# Reading an interface: nanobody substitutions against GrlR

The target is GrlR from Hyphomicrobiales, annotated as a negative regulator of type III secretion. The sequence used here may be one domain of the protein.

Target sequence: MKNGLYTIHIEMLDGVSGRNGGVMVLHEGTIRGGDNYFYYVGSYSFADGKWKGELINNEHTPSGGQRPLFGGREVGIGFSGTYDDDGAEVLATALAGKRSIRFRAVLKKLVES

The site lies mostly on β-strands, with a few loop residues, and the binder is a 124-residue nanobody.

Starting binder: EVQLVESGGGLVQPGGSLRLSCAASRFTIDEFALYWVRQAPGKGLEWVSEIMAMTGHIKYPDSVKGRFTISRDNAKNTLYLQMNSLRPEDTAVYYCAAFNTFGDDDFGEPSEYRGQGTLVTVSS

Computed backbone of the complex, before any changes:
């Protein structure tokens, strides 16, 4: 898995929420990223075209409830999936209080670093 | 069979302390997000602590922050909750739980395990 700047596009499995995108930097097992309202901090590991990781999604700018998926709170997210030279796919689970939320995401590499 | 077993509950006076333990058997806790929830008499479940698997990130709701401390010992396959400065409103059955946010295999369904609970009573 290449170090670099990636876009992320989230596709909800429940079909209810629309989708957002953001950017992430993947570098030597660390994740740093964000969008208009949230930032992501986490870790990942990879081998043989498979990867898994974990991140914390936190609010940096009040969203006014604009992100109902995660509720605007500090949210832990675990994920696993596949990668190649161009990007990655994941299935992820967010722990949002009493409930879990599953979603799919696609990463596309923009800049190799 | 996979099990989580809570222990360490009991009767304690206000201002006292208890340490809850949660021992896992037939699975290893190291790849699980771990958490404690509680249910006070006549109330719904309330989340009270969480520790993530990979990052080790810990969070608490405001109701217990500064008084409760979650920890894990992967070598003993055990989760702990240290509860200090206990109040009557902390009276509840406390459950531990484990959630595999990565899935059981590639693209597998996430799994969750929960114990049977241990009663904590805070009373004069």
């Amino acid at each position: 898995m290449k170090n670099g700047l990636y876009t992320i596009h989230i596709e909800m499995l429940d079909g209810v929420s629309g989708r957002n995108g953001g950017v992430m930097v993947l570098h030597e097992g660390t994740i740093r990223g964000g969008d208009n309202y949230f930032y992501y901090v986490g870790s990942y590991s990879f081998a043989d075209g498979k990867w898994k990781g974990e991140l914390i999604n936190n609010e940096h700018t009040p969203s006014g409830g604009q992100r109902p998926l995660f509720g605007g709170r500090e949210v832990g997210i675990g994920f696993s999936g596949t990668y190649d030279d161009d990007g990655a796919e994941v299935l992820a689970t967010a722990l949002a209080g009493k409930r879990s939320i599953r979603f799919r995401a696609v990463l596309k590499k923009l800049v190799e670093s | 069979e996979v099990q989580l077993v809570e222990s360490g509950g009991g009767l304690v006076q206000p201002g006292g302390s208890l340490r809850l333990s949660c021992a896992a058997s037939r699975f290893t806790i190291d790849e699980f997000a771990l958490y404690w929830v509680r249910q006070a008499p006549g109330k719904g479940l309330e989340w009270v602590s969480e520790i993530m698997a990979m990052t080790g990130h810990i969070k608490y709701p405001d109701s217990v922050k500064g008084r409760f401390t979650i920890s894990r010992d992967n070598a003993k396959n055990t989760l702990y909750l240290q509860m200090n400065s206990l109040r009557p409103e902390d009276t509840a059955v406390y459950y531990c739980a484990a959630f595999n946010t990565f899935g059981d295999d590639d693209f597998g369904e996430p799994s969750e395990y929960r114990g049977q609970g241990t009663l904590v009573t805070v009373s004069s």

All structures and binding effects here come from computer modelling rather than measurement. Numbering runs sequentially along each chain and follows no antibody scheme.

At the start, the binder's CDR2 loop gathers around target Glu54, reaching Lys52, Ile56 and Glu74. Its CDR3 loop covers target Gly78, Thr93 and Leu95 and extends to Arg102. Each trial alters the running best, initially the starting binder, and is compared with it.

## Trial 1: M52N + G108D

What happens with asparagine at position 52 in CDR2 and aspartate at 108 in CDR3?

Prediction: M52N + G108D is expected to reduce affinity sharply and is dropped.

Binder Met52 originally rests against target Glu54, Gly76 and Leu95, while binder Gly108 makes a backbone hydrogen bond to target Arg102. The variant cannot be placed reliably. Lost nonpolar packing or lost glycine flexibility could be responsible.

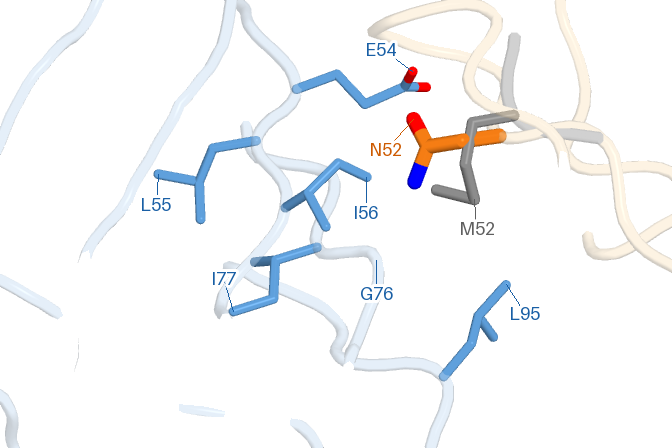
M52N laid onto the earlier pose near target Glu54, Gly76 and Leu95, with the old side chain gray, the new one orange and target residues blue. Each close-up shows one of several predicted models, with close polar atoms joined by dashes; the text goes by what most predictions agree on, which may be fewer bonds.

## Trial 2: H57Y + K59I

How does CDR2 fare with tyrosine at 57 and isoleucine at 59?

Prediction: H57Y + K59I is computed to be favorable and becomes the running best.

Like histidine, binder Tyr57 touches target Ile56 and hydrogen-bonds to Glu74. Binder Ile59 gives up lysine's bond to the target Glu74 backbone but packs against both Glu74 and Ile56. Better nonpolar coverage of Ile56, which binder Met52 now also reaches, may explain the gain, though neither substitution is tested alone.

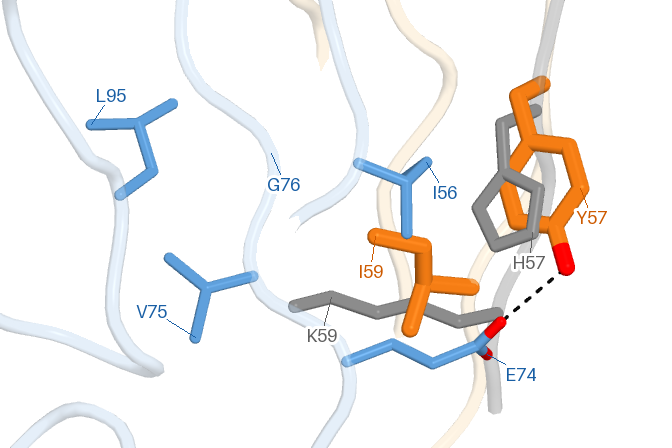
H57Y and K59I beside target Ile56, Glu74 and Val75.

## Trial 3: G103V

Does it matter if Gly103 in CDR3 acquires a branched side chain?

Prediction: G103V leaves computed binding about the same, so the running best stands.

Glycine only grazes target Ser80, whereas valine forms a backbone hydrogen bond to it and touches target Leu91. Losses elsewhere, including a salt bridge from binder Glu109 to target Arg102, may offset these additions.

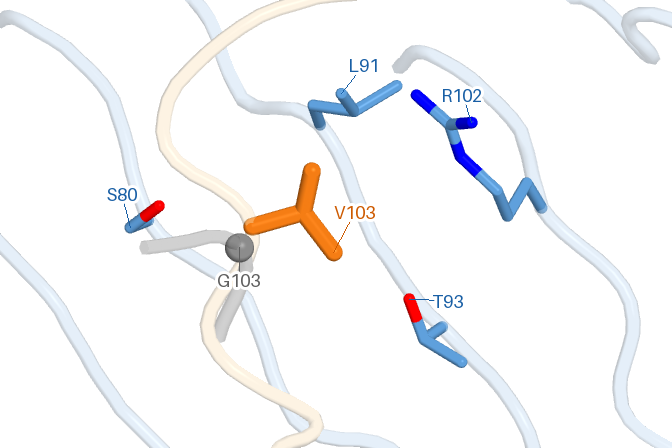
G103V near target Ser80, Leu91 and Arg102.

## Trial 4: Y57R + G108S

What follows from arginine at 57 in CDR2 and serine at 108 in CDR3?

Prediction: Y57R + G108S is predicted to bind far worse and is set aside.

The substitutions remove the binder ring lying against target Ile56 and Glu74 and the glycine bonded to target Arg102. Arginine might seem a natural partner for Glu74, but no dependable pose emerges to show such a pairing or to assign blame.

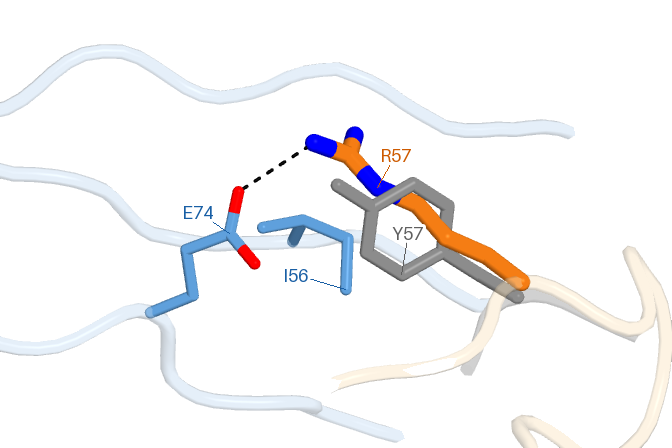
Y57R with target Ile56 and Glu74.

## Trial 5: T55Q + G108E

How are longer polar side chains received at binder positions 55 and 108?

Prediction: The predicted effect of T55Q + G108E is negative, and neither is kept.

Binder Thr55 hydrogen-bonds to target Glu54 through both backbone and side chain; glutamine instead touches target Gly42. Binder Glu108 loses the backbone bond to target Arg102 and finds no stable partner. The smaller residues probably suit these close approaches better.

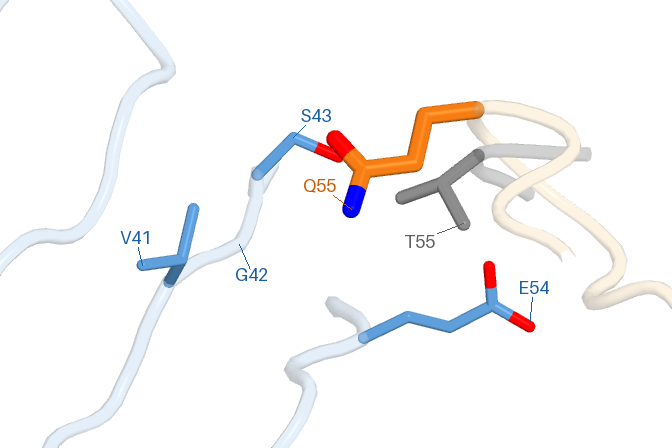
T55Q near target Gly42, Ser43 and Glu54.

## Trial 6: M52K + T55R + F102Q

What if CDR2 gains positive charges at 52 and 55 while CDR3 takes glutamine at 102?

Prediction: M52K + T55R + F102Q is computed to be strongly unfavorable and is discarded.

The original residues all contact target Glu54, and binder Phe102 also lies over target Gly53 and Gly78. With no trustworthy pose, the new contacts are unknown. Opposite charge apparently cannot make up for the packing and hydrogen bonding being replaced.

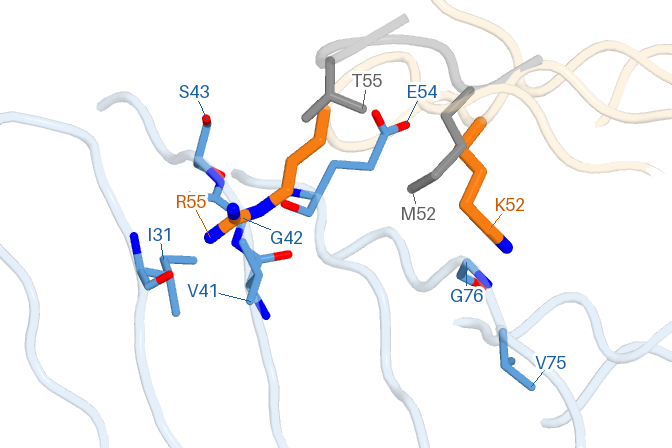
M52K and T55R laid onto the earlier pose near target Ser43, Glu54 and Gly76.

## Trial 7: M54L + I59K + T101Y

What comes of leucine at binder position 54, lysine again at 59 and tyrosine at 101?

Prediction: M54L + I59K + T101Y is predicted to weaken binding, leaving the running best in place.

Binder Leu54 keeps the backbone bond to target Glu54 but loses methionine's reach to Ser43 and Lys52. Binder Lys59 trades packing against target Ile56 for a bond to the Glu74 backbone. In CDR3, Tyr101 adds a hydrogen bond to target Glu54 and touches Ile77. Any of the substitutions could carry the cost.

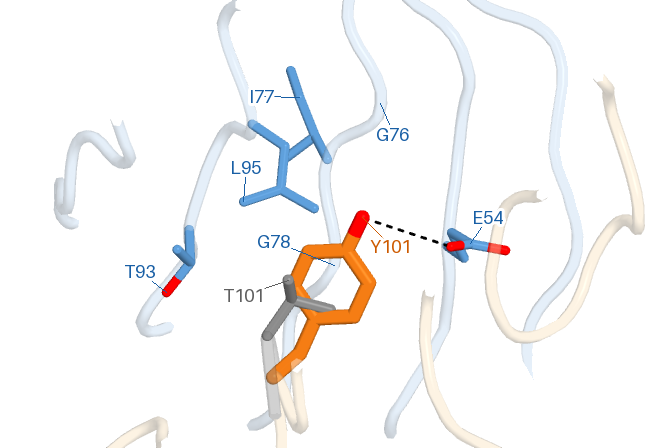
T101Y among target Glu54, Ile77, Gly78 and Thr93.

## Trial 8: Y57D + F102W

How does the binder respond to aspartate at 57 and tryptophan at 102?

Prediction: Y57D + F102W has a large negative predicted effect and is not retained.

The model cannot settle on a pose. Aspartate would replace the ring covering target Ile56 with a negative charge near Glu74, and tryptophan may be too large for phenylalanine's place over target Gly53 and Gly78. Both explanations are inferences.

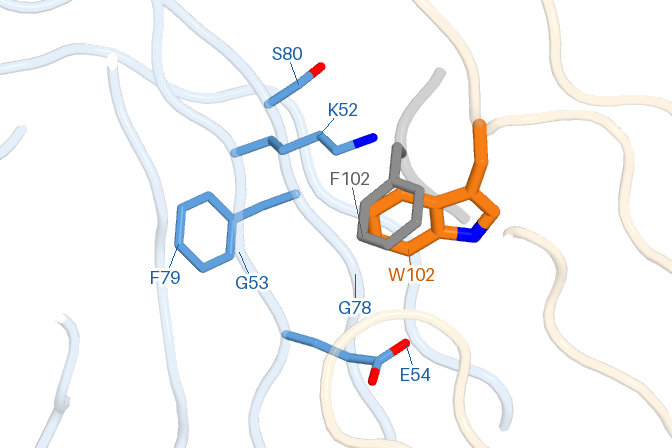
F102W laid onto the earlier pose near target Gly53, Gly78 and Ser80.

## Trial 9: M54L + T101Y

What do Leu54 and Tyr101 do when the binder keeps Ile59?

Prediction: M54L + T101Y is expected to reduce affinity, and the pair is dropped.

Binder Leu54 again misses target Ser43 and Lys52, while Tyr101 adds contact with target Ile77. Binder Glu31 loses its salt bridge to target Lys52, and binder Phe102 its backbone bond to target Ser80. The pair is therefore unfavorable in the model even without I59K.

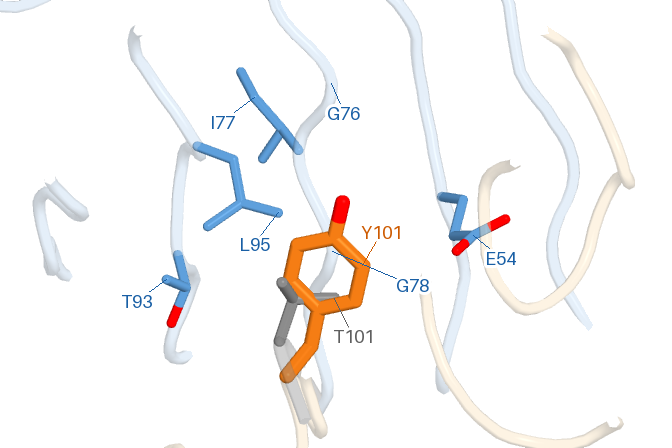
T101Y beside target Ile77, Gly78, Thr93 and Leu95.

## Trial 10: M54L + T101K + G103V

What if binder Leu54 comes with lysine at 101 and valine at 103?

Prediction: M54L + T101K + G103V is predicted to strengthen binding, and all three enter the running best.

Binder Lys101 preserves threonine's packing against target Gly78, Thr93 and Leu95 and adds a hydrogen bond to the Gly76 backbone. Binder Leu54 touches target Lys52 this time, and Val103 makes a backbone bond to target Arg102. A slender, flexible donor may suit position 101 better than a bulky ring, although its contribution is not isolated. Binder Phe102 again loses its bond to target Ser80, so that loss alone is unlikely to explain trial 9.

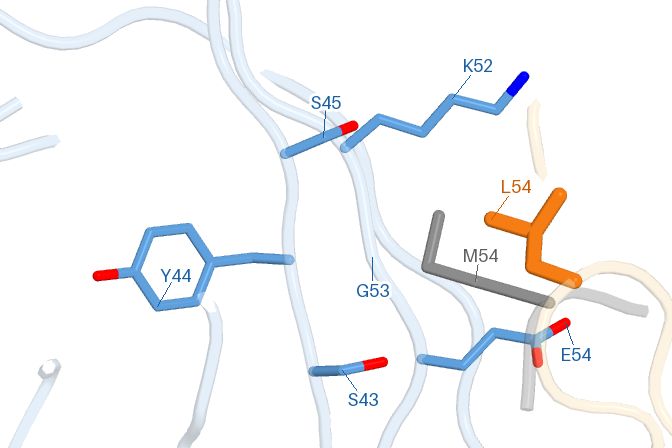
M54L with target Lys52, Gly53 and Glu54.

## Trial 11: L54R

How does arginine fare at position 54 in CDR2?

Prediction: L54R is predicted to bind much worse, so leucine stays.

Arginine keeps the backbone bond to target Glu54 and gains a hydrogen bond to Ser45, but brings positive charge close to target Lys52. Binder Lys101 also loses contact with target Thr93. Repulsion, the bulky guanidinium group or both may contribute.

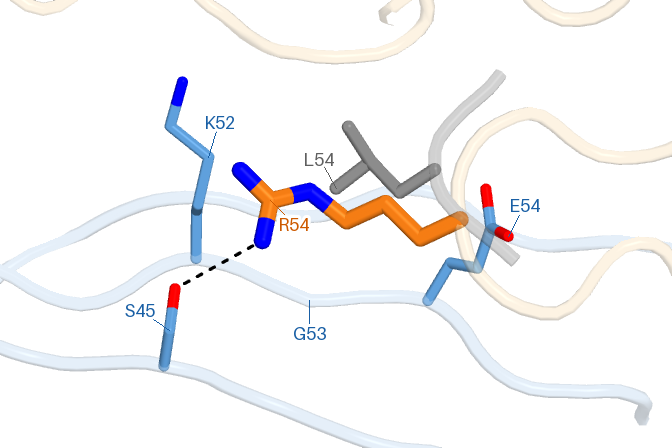
L54R near target Ser45, Lys52 and Glu54.

## Trial 12: M52G + L54F + I59L

What happens when CDR2 takes glycine at 52, phenylalanine at 54 and leucine at 59?

Prediction: The computed effect of M52G + L54F + I59L is roughly neutral, and the running best is unchanged.

Binder Gly52 loses nearly all of methionine's packing, while Phe54 and Leu59 largely preserve their predecessors' contacts. Binder Thr55 stops bonding to target Glu54, but binder Gly56 supplies a backbone bond and Tyr57 spreads onto target Glu54 and Gly76. The loop appears to compensate by rearranging.

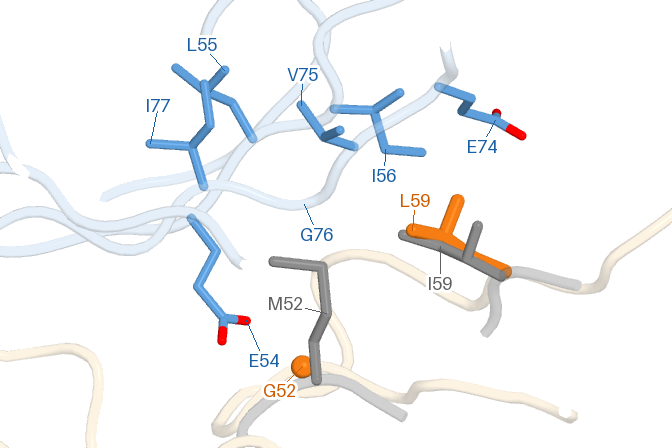
I59L and M52G near target Glu54, Ile56, Glu74 and Gly76.

## Trial 13: V103P

What does proline do at position 103 in CDR3?

Prediction: V103P is computed to be unfavorable, and valine remains.

Proline exchanges valine's backbone bond to target Arg102 for one to Ser80 and touches Leu91. Binder Gly108 picks up a bond to Arg102, while binder Trp47 leaves target Gly97. These contacts do not clearly explain the decline.

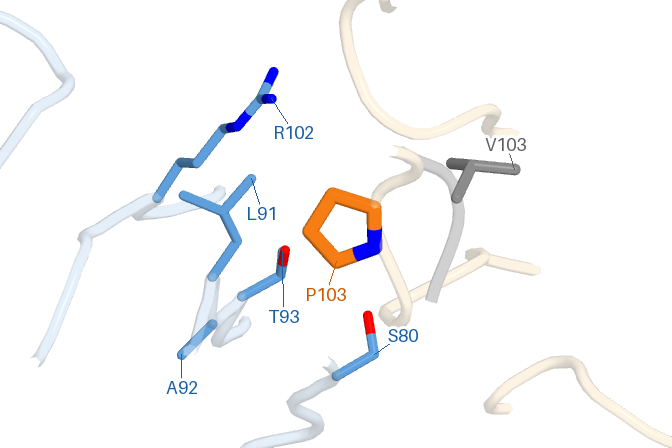
V103P with target Ser80, Leu91 and Arg102.

## Trial 14: L54I + K101E + D105N

How do isoleucine at 54, glutamate at 101 and asparagine at 105 affect the binder?

Prediction: L54I + K101E + D105N is expected to reduce affinity greatly and is discarded.

Binder Glu101 loses the bond to target Gly76 and the packing against Thr93 and Leu95, and sits near the similarly charged target Glu54. Binder Ile54 loses target Lys52, while Asn105 stays peripheral. The charge reversal is the likeliest cause, though it is not tested alone.

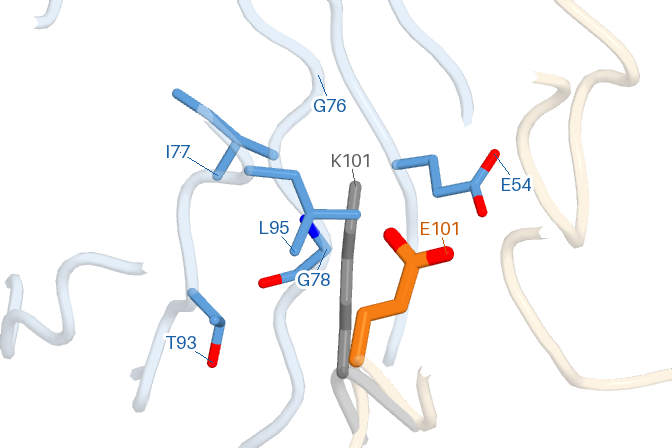
K101E among target Glu54, Gly76, Thr93 and Leu95.

## Trial 15: M52H + T55H

What is the effect of histidines at 52 and 55 in CDR2?

Prediction: M52H + T55H is predicted to weaken binding severely, and neither is carried forward.

Binder Met52 lies against target Glu54, Ile56, Gly76 and Ile77, and binder Thr55 hydrogen-bonds to that glutamate. The variant's placement is too uncertain to interpret, but rigid rings may fit this close-packed region poorly.

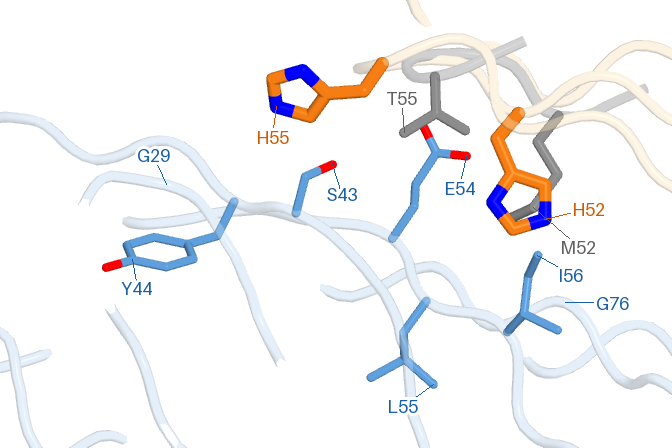
M52H and T55H near target Ser43, Glu54, Ile56 and Gly76.

## Trial 16: F99L

What if Phe99 in CDR3 becomes leucine?

Prediction: F99L is expected to enhance affinity and joins the running best.

Leucine keeps contact with target Leu95 and Ser100 but not Thr93. Binder Lys101 leaves target Leu95, and binder Gly108 regains its backbone bond to target Arg102. The smaller nonpolar side chain may let CDR3 settle more comfortably.

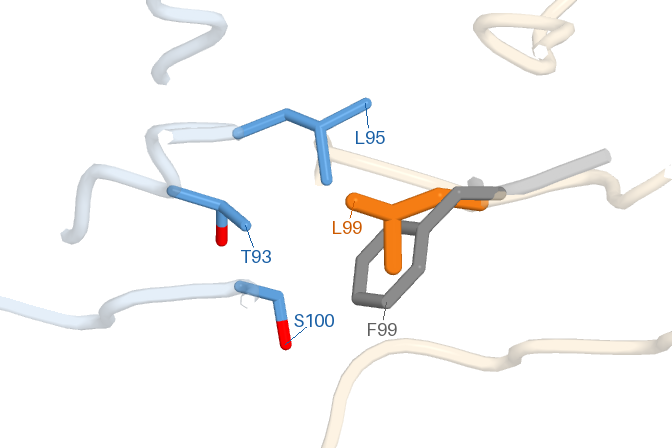
F99L beside target Thr93, Leu95 and Ser100.

## Trial 17: L54K

How does lysine fare at position 54 in CDR2?

Prediction: L54K makes essentially no difference to predicted binding, so leucine is kept.

Lysine retains the backbone bond and packing with target Glu54, although its charge lies near target Lys52. Positive charge alone thus seems insufficient to explain trial 11. Arginine's shape may matter, as may the intervening F99L.

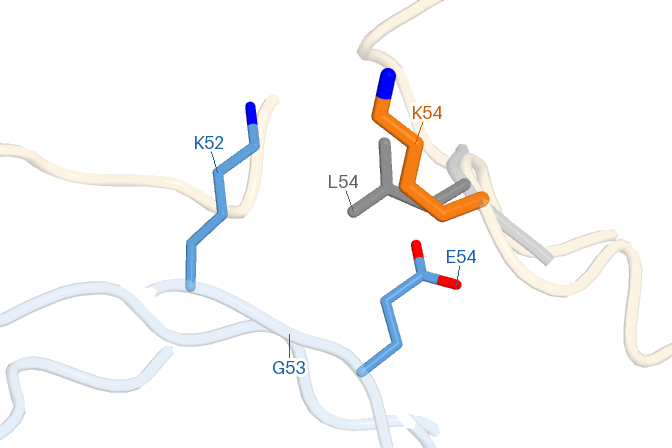
L54K near target Lys52, Gly53 and Glu54.

## Trial 18: Y35F

What follows from removing the hydroxyl of Tyr35 in CDR1?

Prediction: The predicted effect of Y35F is strongly negative, and tyrosine stays.

Either ring touches target Leu95, but with phenylalanine, binder Glu50 and Leu99 both lose contact with it. The hydroxyl may help organize these neighbors, although the contacts do not show how.

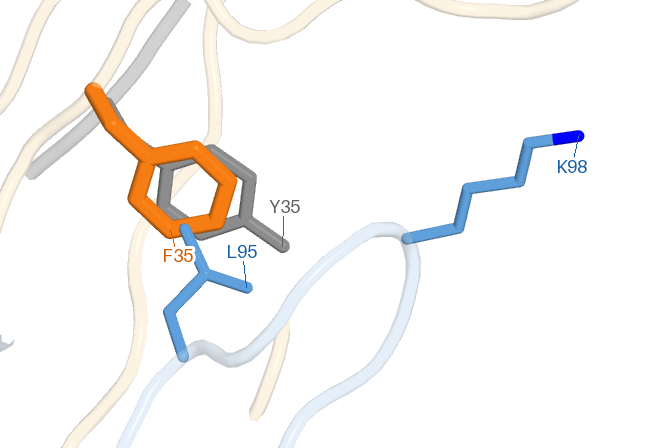
Y35F with target Leu95 and Lys98.

## The resulting binder

The overall best is the design from trial 16, carrying M54L + H57Y + K59I + F99L + T101K + G103V. It is predicted to bind far better than the starting binder, and its interface is modelled with confidence.

Final binder: EVQLVESGGGLVQPGGSLRLSCAASRFTIDEFALYWVRQAPGKGLEWVSEIMALTGYIIYPDSVKGRFTISRDNAKNTLYLQMNSLRPEDTAVYYCAALNKFVDDDFGEPSEYRGQGTLVTVSS

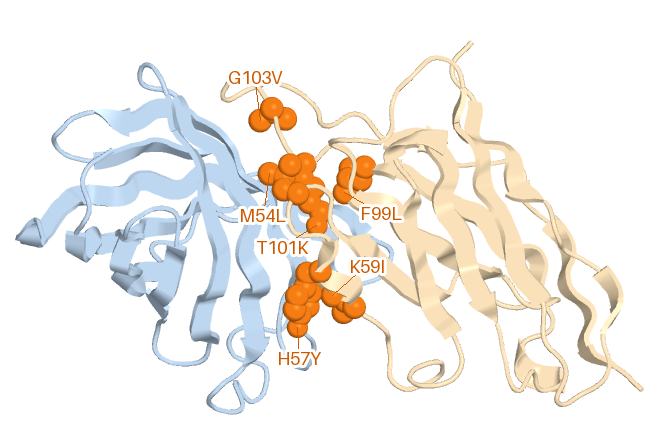
The final complex, with the target pale blue, the binder pale orange and side chains that differ from the start as orange spheres.

## What this target wants from a binder

In CDR2, the predictions favor backbone hydrogen bonds from binder positions 53 to 55 to target Glu54, supported by the small hydroxyl side chain of Thr55. They favor flexible, nonpolar Met52, aromatic Tyr57 and aliphatic Ile59 around target Ile56, with the latter two also meeting Glu74. Binder position 54 accepts several side chains, though arginine fares badly.

Around target Leu95, the favored binder residues are Tyr35, hydroxyl included, and leucine rather than phenylalanine at 99. The best CDR3 has Lys101 donating a hydrogen bond to the target Gly76 backbone, Phe102 covering target Gly78, and Gly108 bonding to target Arg102. Salt bridges join binder Glu31, Asp106 and Glu109 to target Lys52, Arg104 and Arg102, respectively.

The predictions argue most directly against L54R, V103P and Y35F, each tested alone. Combined substitutions suggest, less certainly, avoiding acidic residues at binder positions 57 and 101 near the target's glutamates, arginine at 57, tyrosine at 101, polar residues at 52, larger ones at 55, and replacements for Phe102 or Gly108.